The target is a virion protein from Takahashivirus.

Target sequence: MTVDAINKYIKPYLAENIEKDAVFHIQTTSVNYFYTSRMEDIQFDDTTEIMSFRDVDSRVLFHIDYSDINIVARKDKANDFNLAIYS

Starting nanobody, numbered sequentially along its chain: QVQLVESGGGLVQAGGSLRLSCAASGRTFNIYLVGWFRQAPGKERDIVAAIYWEDGVTYYADSVKGRFTISRDNAKNTVYLQMNSLKPEDTAVYYCNAYEKISGGSLRSSSWGQGTQVTVSS

Computed backbone of the complex, before any changes:
Amino acid sequence: MTVDAINKYIKPYLAENIEKDAVFHIQTTSVNYFYTSRMEDIQFDDTTEIMSFRDVDSRVLFHIDYSDINIVARKDKANDFNLAIYS
Amino acid sequence: QVQLVESGGGLVQAGGSLRLSCAASGRTFNIYLVGWFRQAPGKERDIVAAIYWEDGVTYYADSVKGRFTISRDNAKNTVYLQMNSLKPEDTAVYYCNAYEKISGGSLRSSSWGQGTQVTVSS
């Protein structure tokens, strides 16, 4: 995703869930699998264009380029995606 | 853990305006994201608006879009909620809460304060 897409769609979507102890699916374009992370473990750095997040189970911290982000969606609402996904 | 203090509530007639303030207690922290919330009697606490500290990206609940504006003042470590065109349905206790950056790459939420009462009369 571009910085504009992150700021238009992803950041507001995460902020909506600031207190809800929500878990999110994160999919990258470079591999065909999902990470899971909590709101408090997801951060954005627009200067480097890197999203960092910590896996729910392993607690490993990942650093993913914005360009590699395909999907960020609330785990319990996966069938009700309202996010536009851009590459 | 950061503590935030809400202020600026009061009684106002419908169509009126108020500005709420949310100030960090004690010291400056590495604030990442600040949210305003409200809780009416018998209801859950719901998010109203939020702002990312660094770049100013905002979120607004549908019920307040176009009427409320969240903003921040870097020099004062303070977040504001400008509430215009107030309706009786906006009556609630208003709270602010923040995530701060901590070592290890995670965020930590602030403690909830006592809030500030907003009452909008017909």

All structures and binding effects here are computed predictions, and none comes from an experiment.

## Candidate 1

Would Tyr52Val strengthen the binder's grip on the target?

Prediction: No, it greatly weakens the grip. In the starting design, Tyr52 of CDR2 lies against the target's helical residues Lys11 and Ala15 and hydrogen-bonds to the Lys11 backbone. With valine, no reliable bound arrangement emerges, plausibly because it is too short to fill the space and has no hydroxyl. The starting design remains the reference, the best so far, on which each candidate is built and against which it is judged.

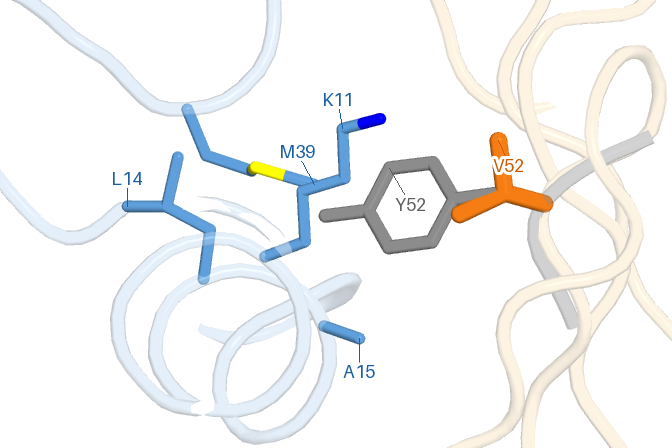
Tyr52Val laid onto the reference pose, with the old side chain gray, the new one orange and target Lys11, Leu14, Ala15 and Met39 blue. Each close-up shows one of several predicted models, with close polar atoms joined by dashes; the text goes by what most predictions agree on, which may be fewer bonds.

## Candidate 2

Does Gly105Ile improve complementarity at the interface?

Prediction: Yes, modelled binding improves. Gly105 in CDR3 offers only a backbone hydrogen bond to target Gln43. Isoleucine instead rests on Gln43, Ser52 and Leu61 in the target's strands, probably covering a surface that glycine leaves bare.

Elsewhere, binder Tyr99 trades a hydrogen bond to the target's Ile18 backbone for one to Glu19, and binder Tyr32 loses its bond to the target's Phe44 backbone. Binder Lys101 gains contact with target Gln43 as binder Leu107 loses it. This candidate becomes the reference.

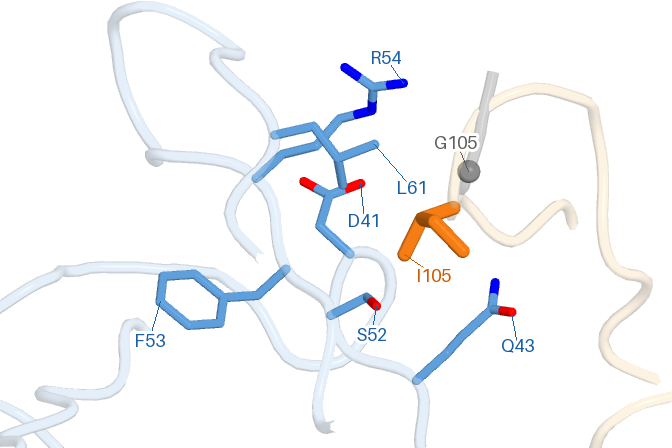
Gly105Ile beside target Gln43, Ser52 and Leu61.

## Candidate 3

Does Tyr52Asp/Asp55Asn/Tyr99Ile/Ile105Leu make this a better or a worse binder?

Prediction: A much worse binder, with no dependable placement on the target. The substitutions remove the rings that meet target Lys11, Ala15, Ile18 and Glu19, along with the charge that lets binder Asp55 form a salt bridge with Lys11. Any of these losses could contribute.

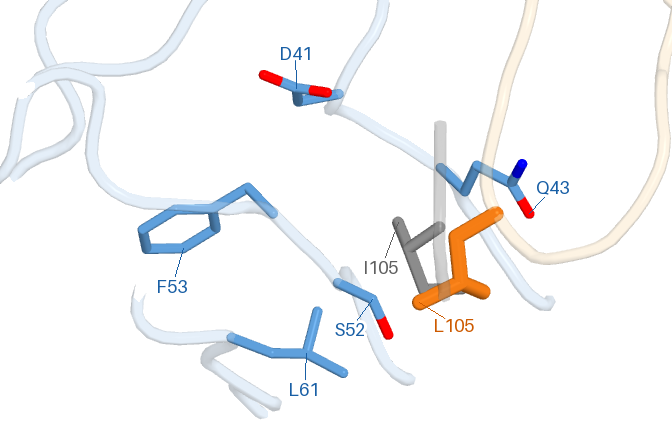
Ile105Leu beside target Gln43, Ser52 and Leu61.

## Candidate 4

Is Tyr32Glu/Tyr59Phe/Ile105Leu/Ser106Ile worth making?

Prediction: Probably not; binding is expected to fall sharply. The binder's Phe59 and Leu105 keep their predecessors' partners, but Glu32 loses the tyrosine's contact with target Gln43. Ile106 only grazes target Glu40 and Asp41, whereas serine hydrogen-bonds to target Asp41 and Arg59. A hydrocarbon side chain may suit that charged patch poorly, though its effect is not isolated.

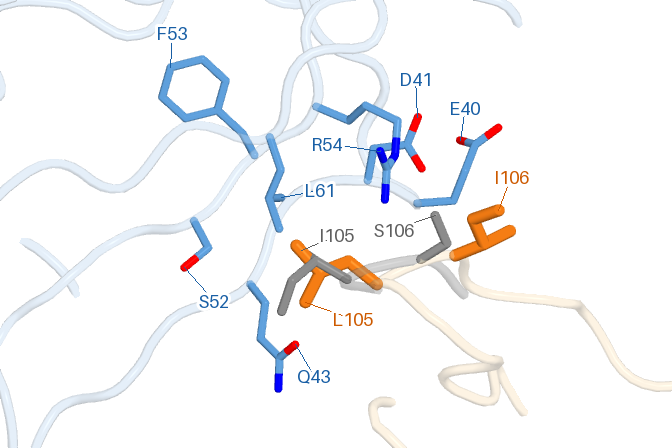
Ile105Leu/Ser106Ile near target Glu40, Asp41, Gln43 and Leu61.

## Candidate 5

Does Ala50Pro/Tyr52Glu/Tyr59Arg/Ile105Glu hold the target more firmly than the reference does?

Prediction: No, far less firmly, and no convincing complex forms. Charges replace three binder side chains that supply packing: Tyr52 on target Lys11 and Ala15, Tyr59 on target Pro12 and Glu16, and Ile105 on the strands. Burying charge is costly, and proline may also distort CDR2, but these effects cannot be separated.

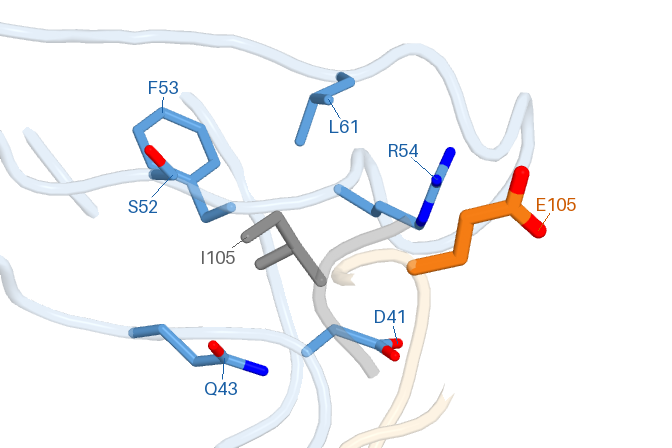
Ile105Glu laid onto the reference pose near target Gln43, Ser52 and Leu61.

## Candidate 6

Does Tyr52Phe improve binding, or is it a liability?

Prediction: It is a serious liability. The ring still meets target Lys11 and Ala15, but without the hydroxyl the hydrogen bond to the Lys11 backbone disappears. Binder Leu33 also parts from target Ala15 and Ile18, and binder Ser106 from target Arg59, although binder Tyr59 picks up Ala15. The hydroxyl therefore seems to help seat the nanobody on the helix.

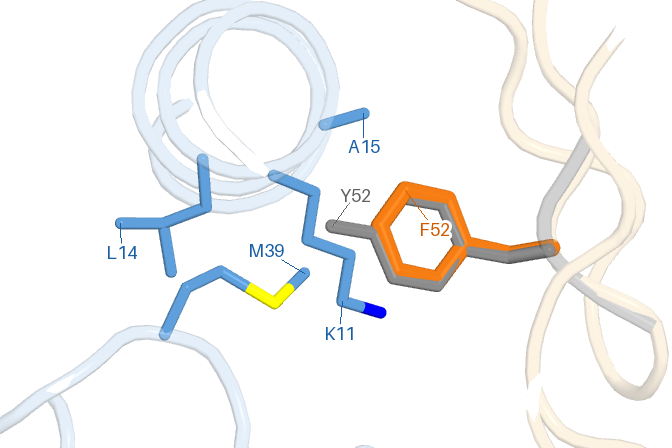
Tyr52Phe beside target Lys11, Leu14 and Ala15.

## Candidate 7

Would Tyr52Phe/Val57Tyr/Gly104Ser/Ile105Gly strengthen the grip?

Prediction: No, it weakens the grip severely, leaving no trustworthy pose. The binder gives up both the Tyr52 hydroxyl and the Ile105 side chain, each favored when tested alone. Tyrosine might also crowd the spot where binder Val57 meets target Asn7, Lys11 and Pro12.

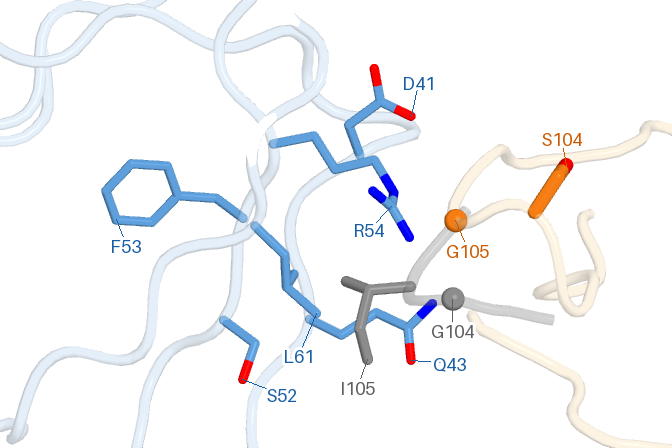
Gly104Ser/Ile105Gly laid onto the reference pose near target Gln43, Arg54 and Leu61.

## Candidate 8

Does Ser106His improve the fit to the target?

Prediction: No, computed binding is about unchanged. Histidine keeps serine's hydrogen bond to target Asp41 and adds packing against Glu40, but drops the bond to Arg59. Nearby, binder Ile105 gains contact with Asp41, while binder Gly104 loses its backbone bond to target Arg54. Gains and losses appear to cancel, and the reference keeps serine.

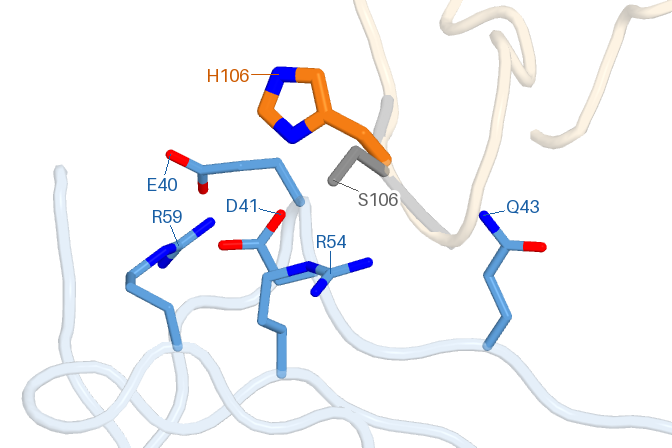
Ser106His beside target Glu40, Asp41, Arg54 and Arg59.

## Candidate 9

Does Gly104Leu give a better or a worse binder?

Prediction: A worse binder. Glycine's backbone hydrogen bond to target Arg54 gives way to a glancing touch from leucine, and new contacts from binder Ile105 to target Asp41 and Ile42 do not compensate. Glycine may allow a loop shape that leucine resists.

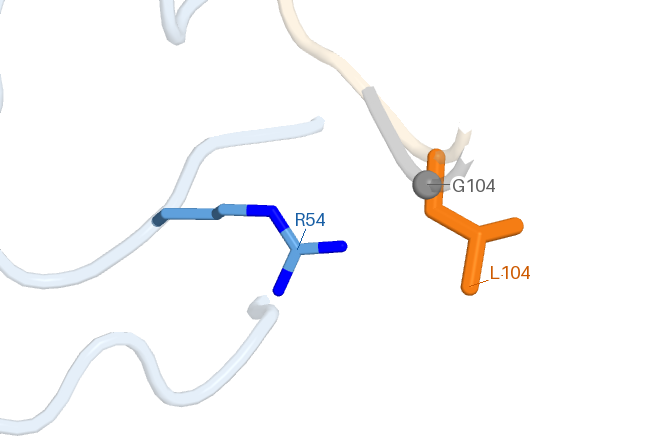
Gly104Leu beside target Arg54.

## Candidate 10

Is there anything to gain from Asp55Glu/Tyr99Arg/Ile105Leu/Leu107Asp?

Prediction: Probably not; binding is predicted to fall. Glu55 preserves the salt bridge to target Lys11 but still sits near the like charge of target Asp46. Arg99 leaves target Ile18 and Glu19 for Glu40, and Leu105 has no lasting contact. Asp107 gains a salt bridge to target Arg59 but loses leucine's packing and backbone hydrogen bond with Glu40. The new ion pair apparently cannot offset the disturbance across CDR3.

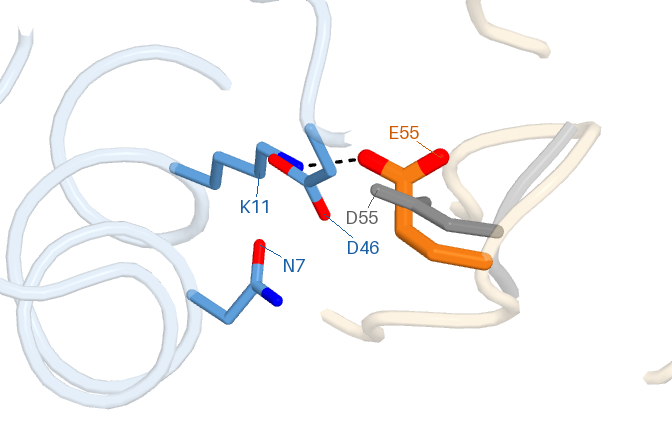
Asp55Glu beside target Asn7, Lys11 and Asp46.

## Candidate 11

Does Tyr32Met/Val57Ser/Gly104Ser/Ile105Gly leave the target more firmly bound?

Prediction: No, much less firmly, with no well-defined binding mode. Glycine removes the side chain covering target Gln43, Ser52 and Leu61, the binder's Tyr32 ring beside Gln43 is gone, and Ser57 offers the target helix less nonpolar surface than valine. Lost packing at several sites is a likely cause.

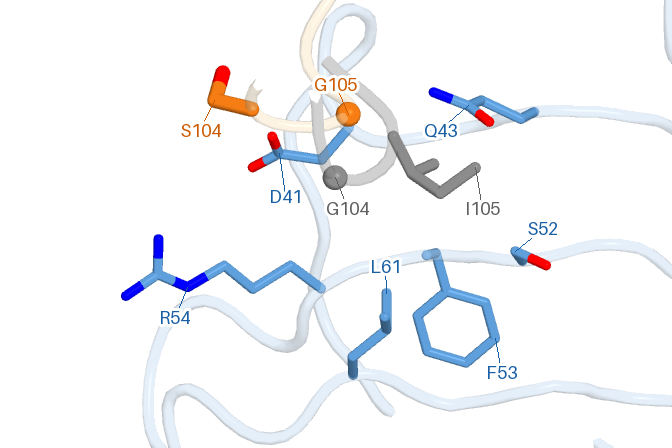
Gly104Ser/Ile105Gly near target Gln43, Ser52, Arg54 and Leu61.

## Candidate 12

Does Asp55Trp/Ile102Thr/Ser103Ala/Ser106His improve binding, or is it a liability?

Prediction: It improves modelled binding. Asp55 pairs with target Lys11 but lies close to the negative Asp46. Tryptophan gives up the salt bridge, removes that likely repulsion and spreads over target Lys11, Phe44 and Asp46. His106 again meets target Glu40 and Asp41, while binder positions 102 and 103 make no steady contact before or after.

Since Ser106His alone is neutral, Trp55 is the most plausible contributor, though no candidate isolates it. All four substitutions join Ile105 in the new reference.

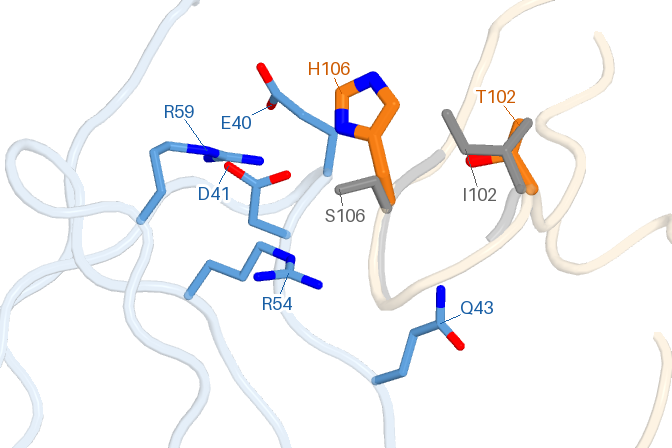
Ile102Thr/Ser106His with target Glu40, Asp41, Arg54 and Arg59.

## Candidate 13

Would Val34Met/Tyr52Phe/Ile105Gly/Ser110Ala tighten the binder's hold?

Prediction: No, it loosens the hold drastically, and the binder finds no reliable position. Its Val34 and Ser110 have no stable target contacts to lose. Suspicion falls instead on the missing hydroxyl at the target's Lys11 backbone and the missing isoleucine on the strands, although indirect effects remain possible.

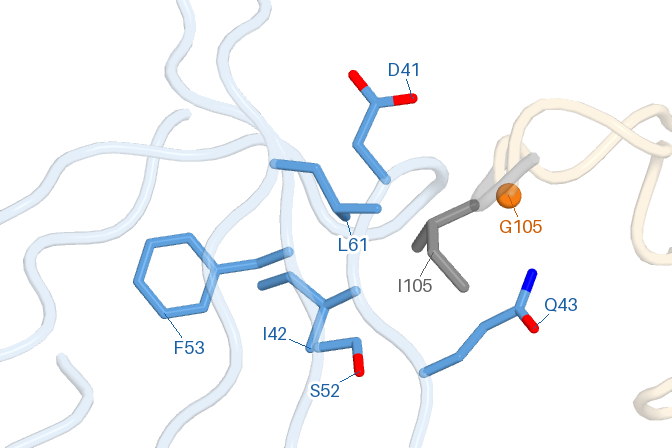
Ile105Gly laid onto the reference pose near target Gln43, Ser52 and Leu61.

## Candidate 14

Does Tyr59Arg improve complementarity with the target?

Prediction: No, computed binding worsens greatly, and no credible complex results. Tyr59 lies against Pro12 and Glu16 on the target helix. Arginine might seem a natural partner for Glu16, but the result suggests that this site values a packing surface above an opposite charge.

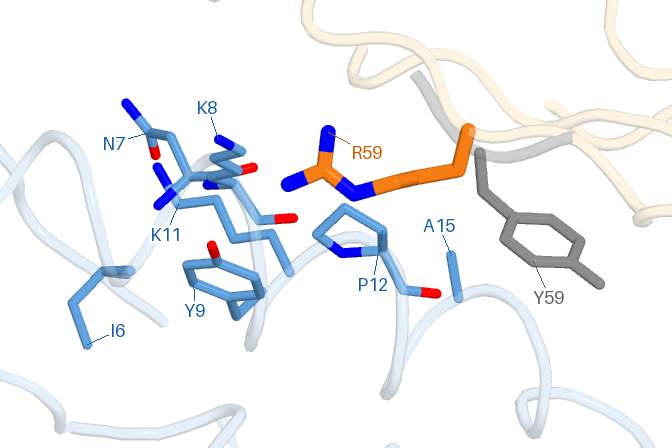
Tyr59Arg laid onto the reference pose with target Asn7, Lys11, Pro12 and Ala15.

## Candidate 15

Is the binder better or worse with Tyr32Arg/Lys101Glu/Gly104Ser/Leu107Arg?

Prediction: Far worse, and its placement becomes uncertain. In the reference, binder Tyr32 and Lys101 both touch target Gln43, while Leu107 rests on target Met39 and Glu40. Adding or reversing charge at these binder positions may disrupt that packing, but no single substitution can be blamed.

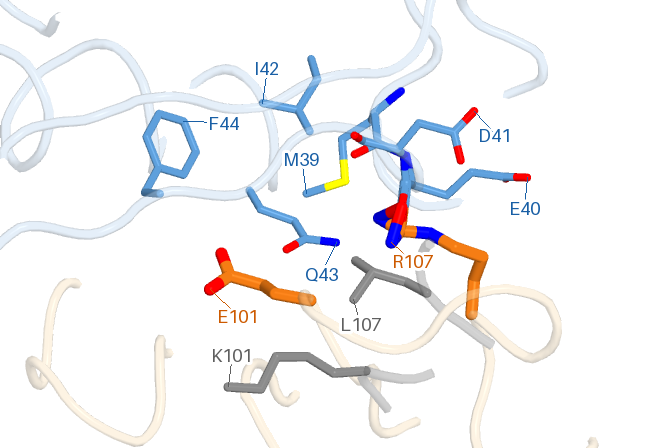
Lys101Glu/Leu107Arg near target Met39, Glu40 and Gln43.

## Candidate 16

Is Ile105Gly worth making on its own?

Prediction: Probably not; a large drop in binding is expected. Glycine recovers its backbone hydrogen bond to target Gln43 but abandons the packing on Gln43, Ser52 and Leu61. Binder Tyr32 and Lys101 also lose Gln43, and binder His106 no longer leans on target Glu40. Isoleucine thus appears to steady its neighbors as well as cover the strands.

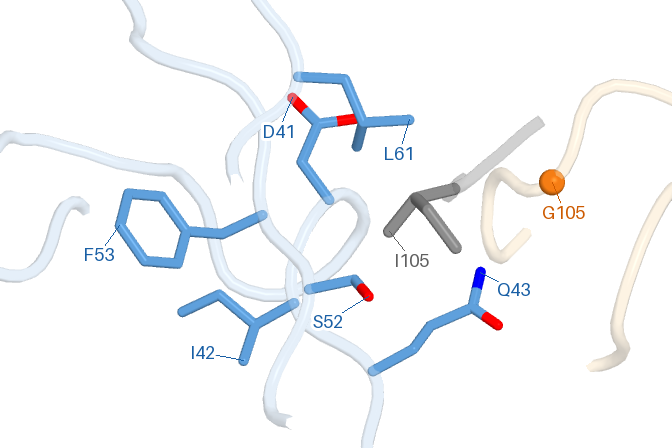
Ile105Gly beside target Gln43, Ser52 and Leu61.

## Candidate 17

Does Leu33Ile/Ala50Tyr/Tyr52Leu/Ser109Ala secure the target more firmly than the reference does?

Prediction: No, far less firmly, with no clear docking position. Leu52 cannot reproduce tyrosine's hydrogen bond to the target's Lys11 backbone. Ile33 reshapes a side chain that meets target Ala15 and Ile18, and Tyr50 adds bulk near Ala15. Together they probably spoil the fit to the helix.

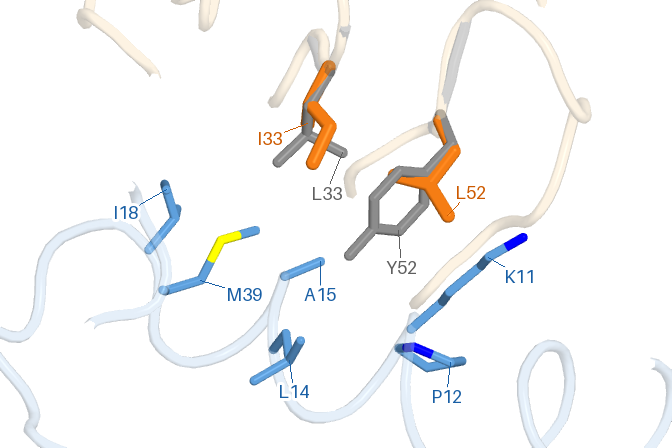
Leu33Ile/Tyr52Leu laid onto the reference pose near target Lys11, Ala15 and Ile18.

## Candidate 18

Is Tyr59Ile an improvement or a liability?

Prediction: It is a liability, though a milder one than arginine. Isoleucine retains target Pro12 and Glu16 and even adds Ala15, so the contacts alone do not explain the decline. A flat ring may simply match this face of the helix better than a branched chain.

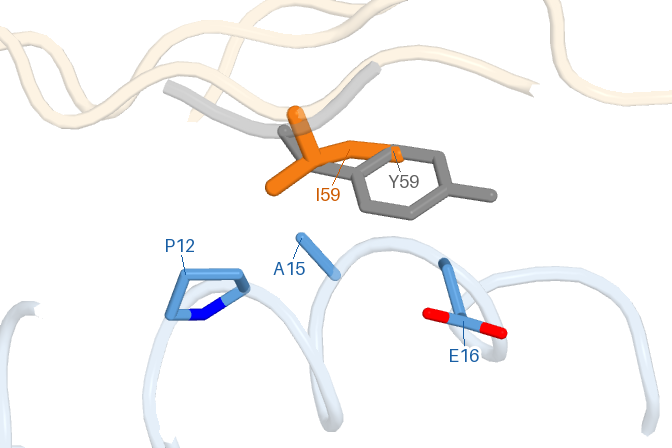
Tyr59Ile beside target Pro12, Ala15 and Glu16.

## Candidate 19

Would Leu107Asp strengthen the grip on the target?

Prediction: No, it weakens the grip greatly, and no dependable pose remains. Leu107 nestles against target Met39 and Glu40, with a hydrogen bond between its backbone and that of Glu40. Aspartate removes nonpolar surface and brings negative charge toward the target's acidic Glu40 and Asp41, which probably repel it.

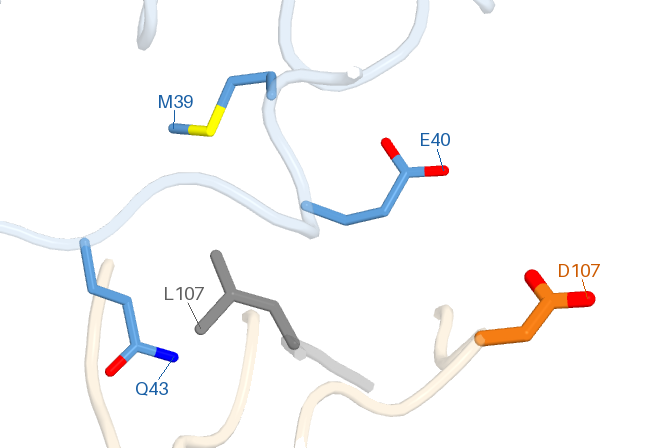
Leu107Asp laid onto the reference pose near target Met39, Glu40 and Gln43.

## What the predictions favor

The best design is candidate 12, which carries Asp55Trp/Ile102Thr/Ser103Ala/Gly105Ile/Ser106His and is predicted to bind far better than the starting nanobody.

Final sequence: QVQLVESGGGLVQAGGSLRLSCAASGRTFNIYLVGWFRQAPGKERDIVAAIYWEWGVTYYADSVKGRFTISRDNAKNTVYLQMNSLKPEDTAVYYCNAYEKTAGIHLRSSSWGQGTQVTVSS

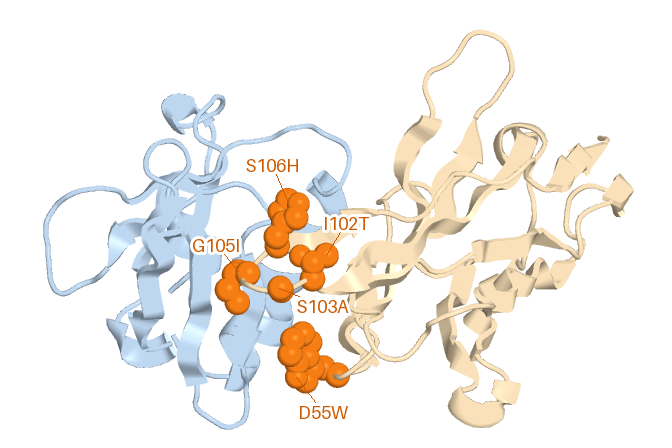
The whole final complex, with the target pale blue, the binder pale orange and side chains that differ from the start as orange spheres.

Against the target helix, the predictions favor tyrosine at binder positions 52 and 59. Position 52 appears to need the hydroxyl that reaches the target's Lys11 backbone, and position 59 prefers its ring to isoleucine or arginine. Binder Leu33, Val57 and Tyr99 extend the contact from target Asn7 to Glu19, though none is tested alone. Tryptophan looks preferable to an acid at binder position 55, near target Asp46, on the evidence of combined substitutions only.

In CDR3, the predictions favor hydrophobic side chains at two positions: Ile105 over target Gln43, Ser52 and Leu61, and Leu107 against target Met39 and Glu40. Position 104 fares best as glycine among the residues tried, and 106 accepts serine or histidine, both of which hydrogen-bond to target Asp41. The binder changes to avoid are replacing either CDR2 tyrosine, adding bulk at 104, removing the side chain at 105, and putting a charge at 59 or 107, even when an opposite charge lies nearby on the target.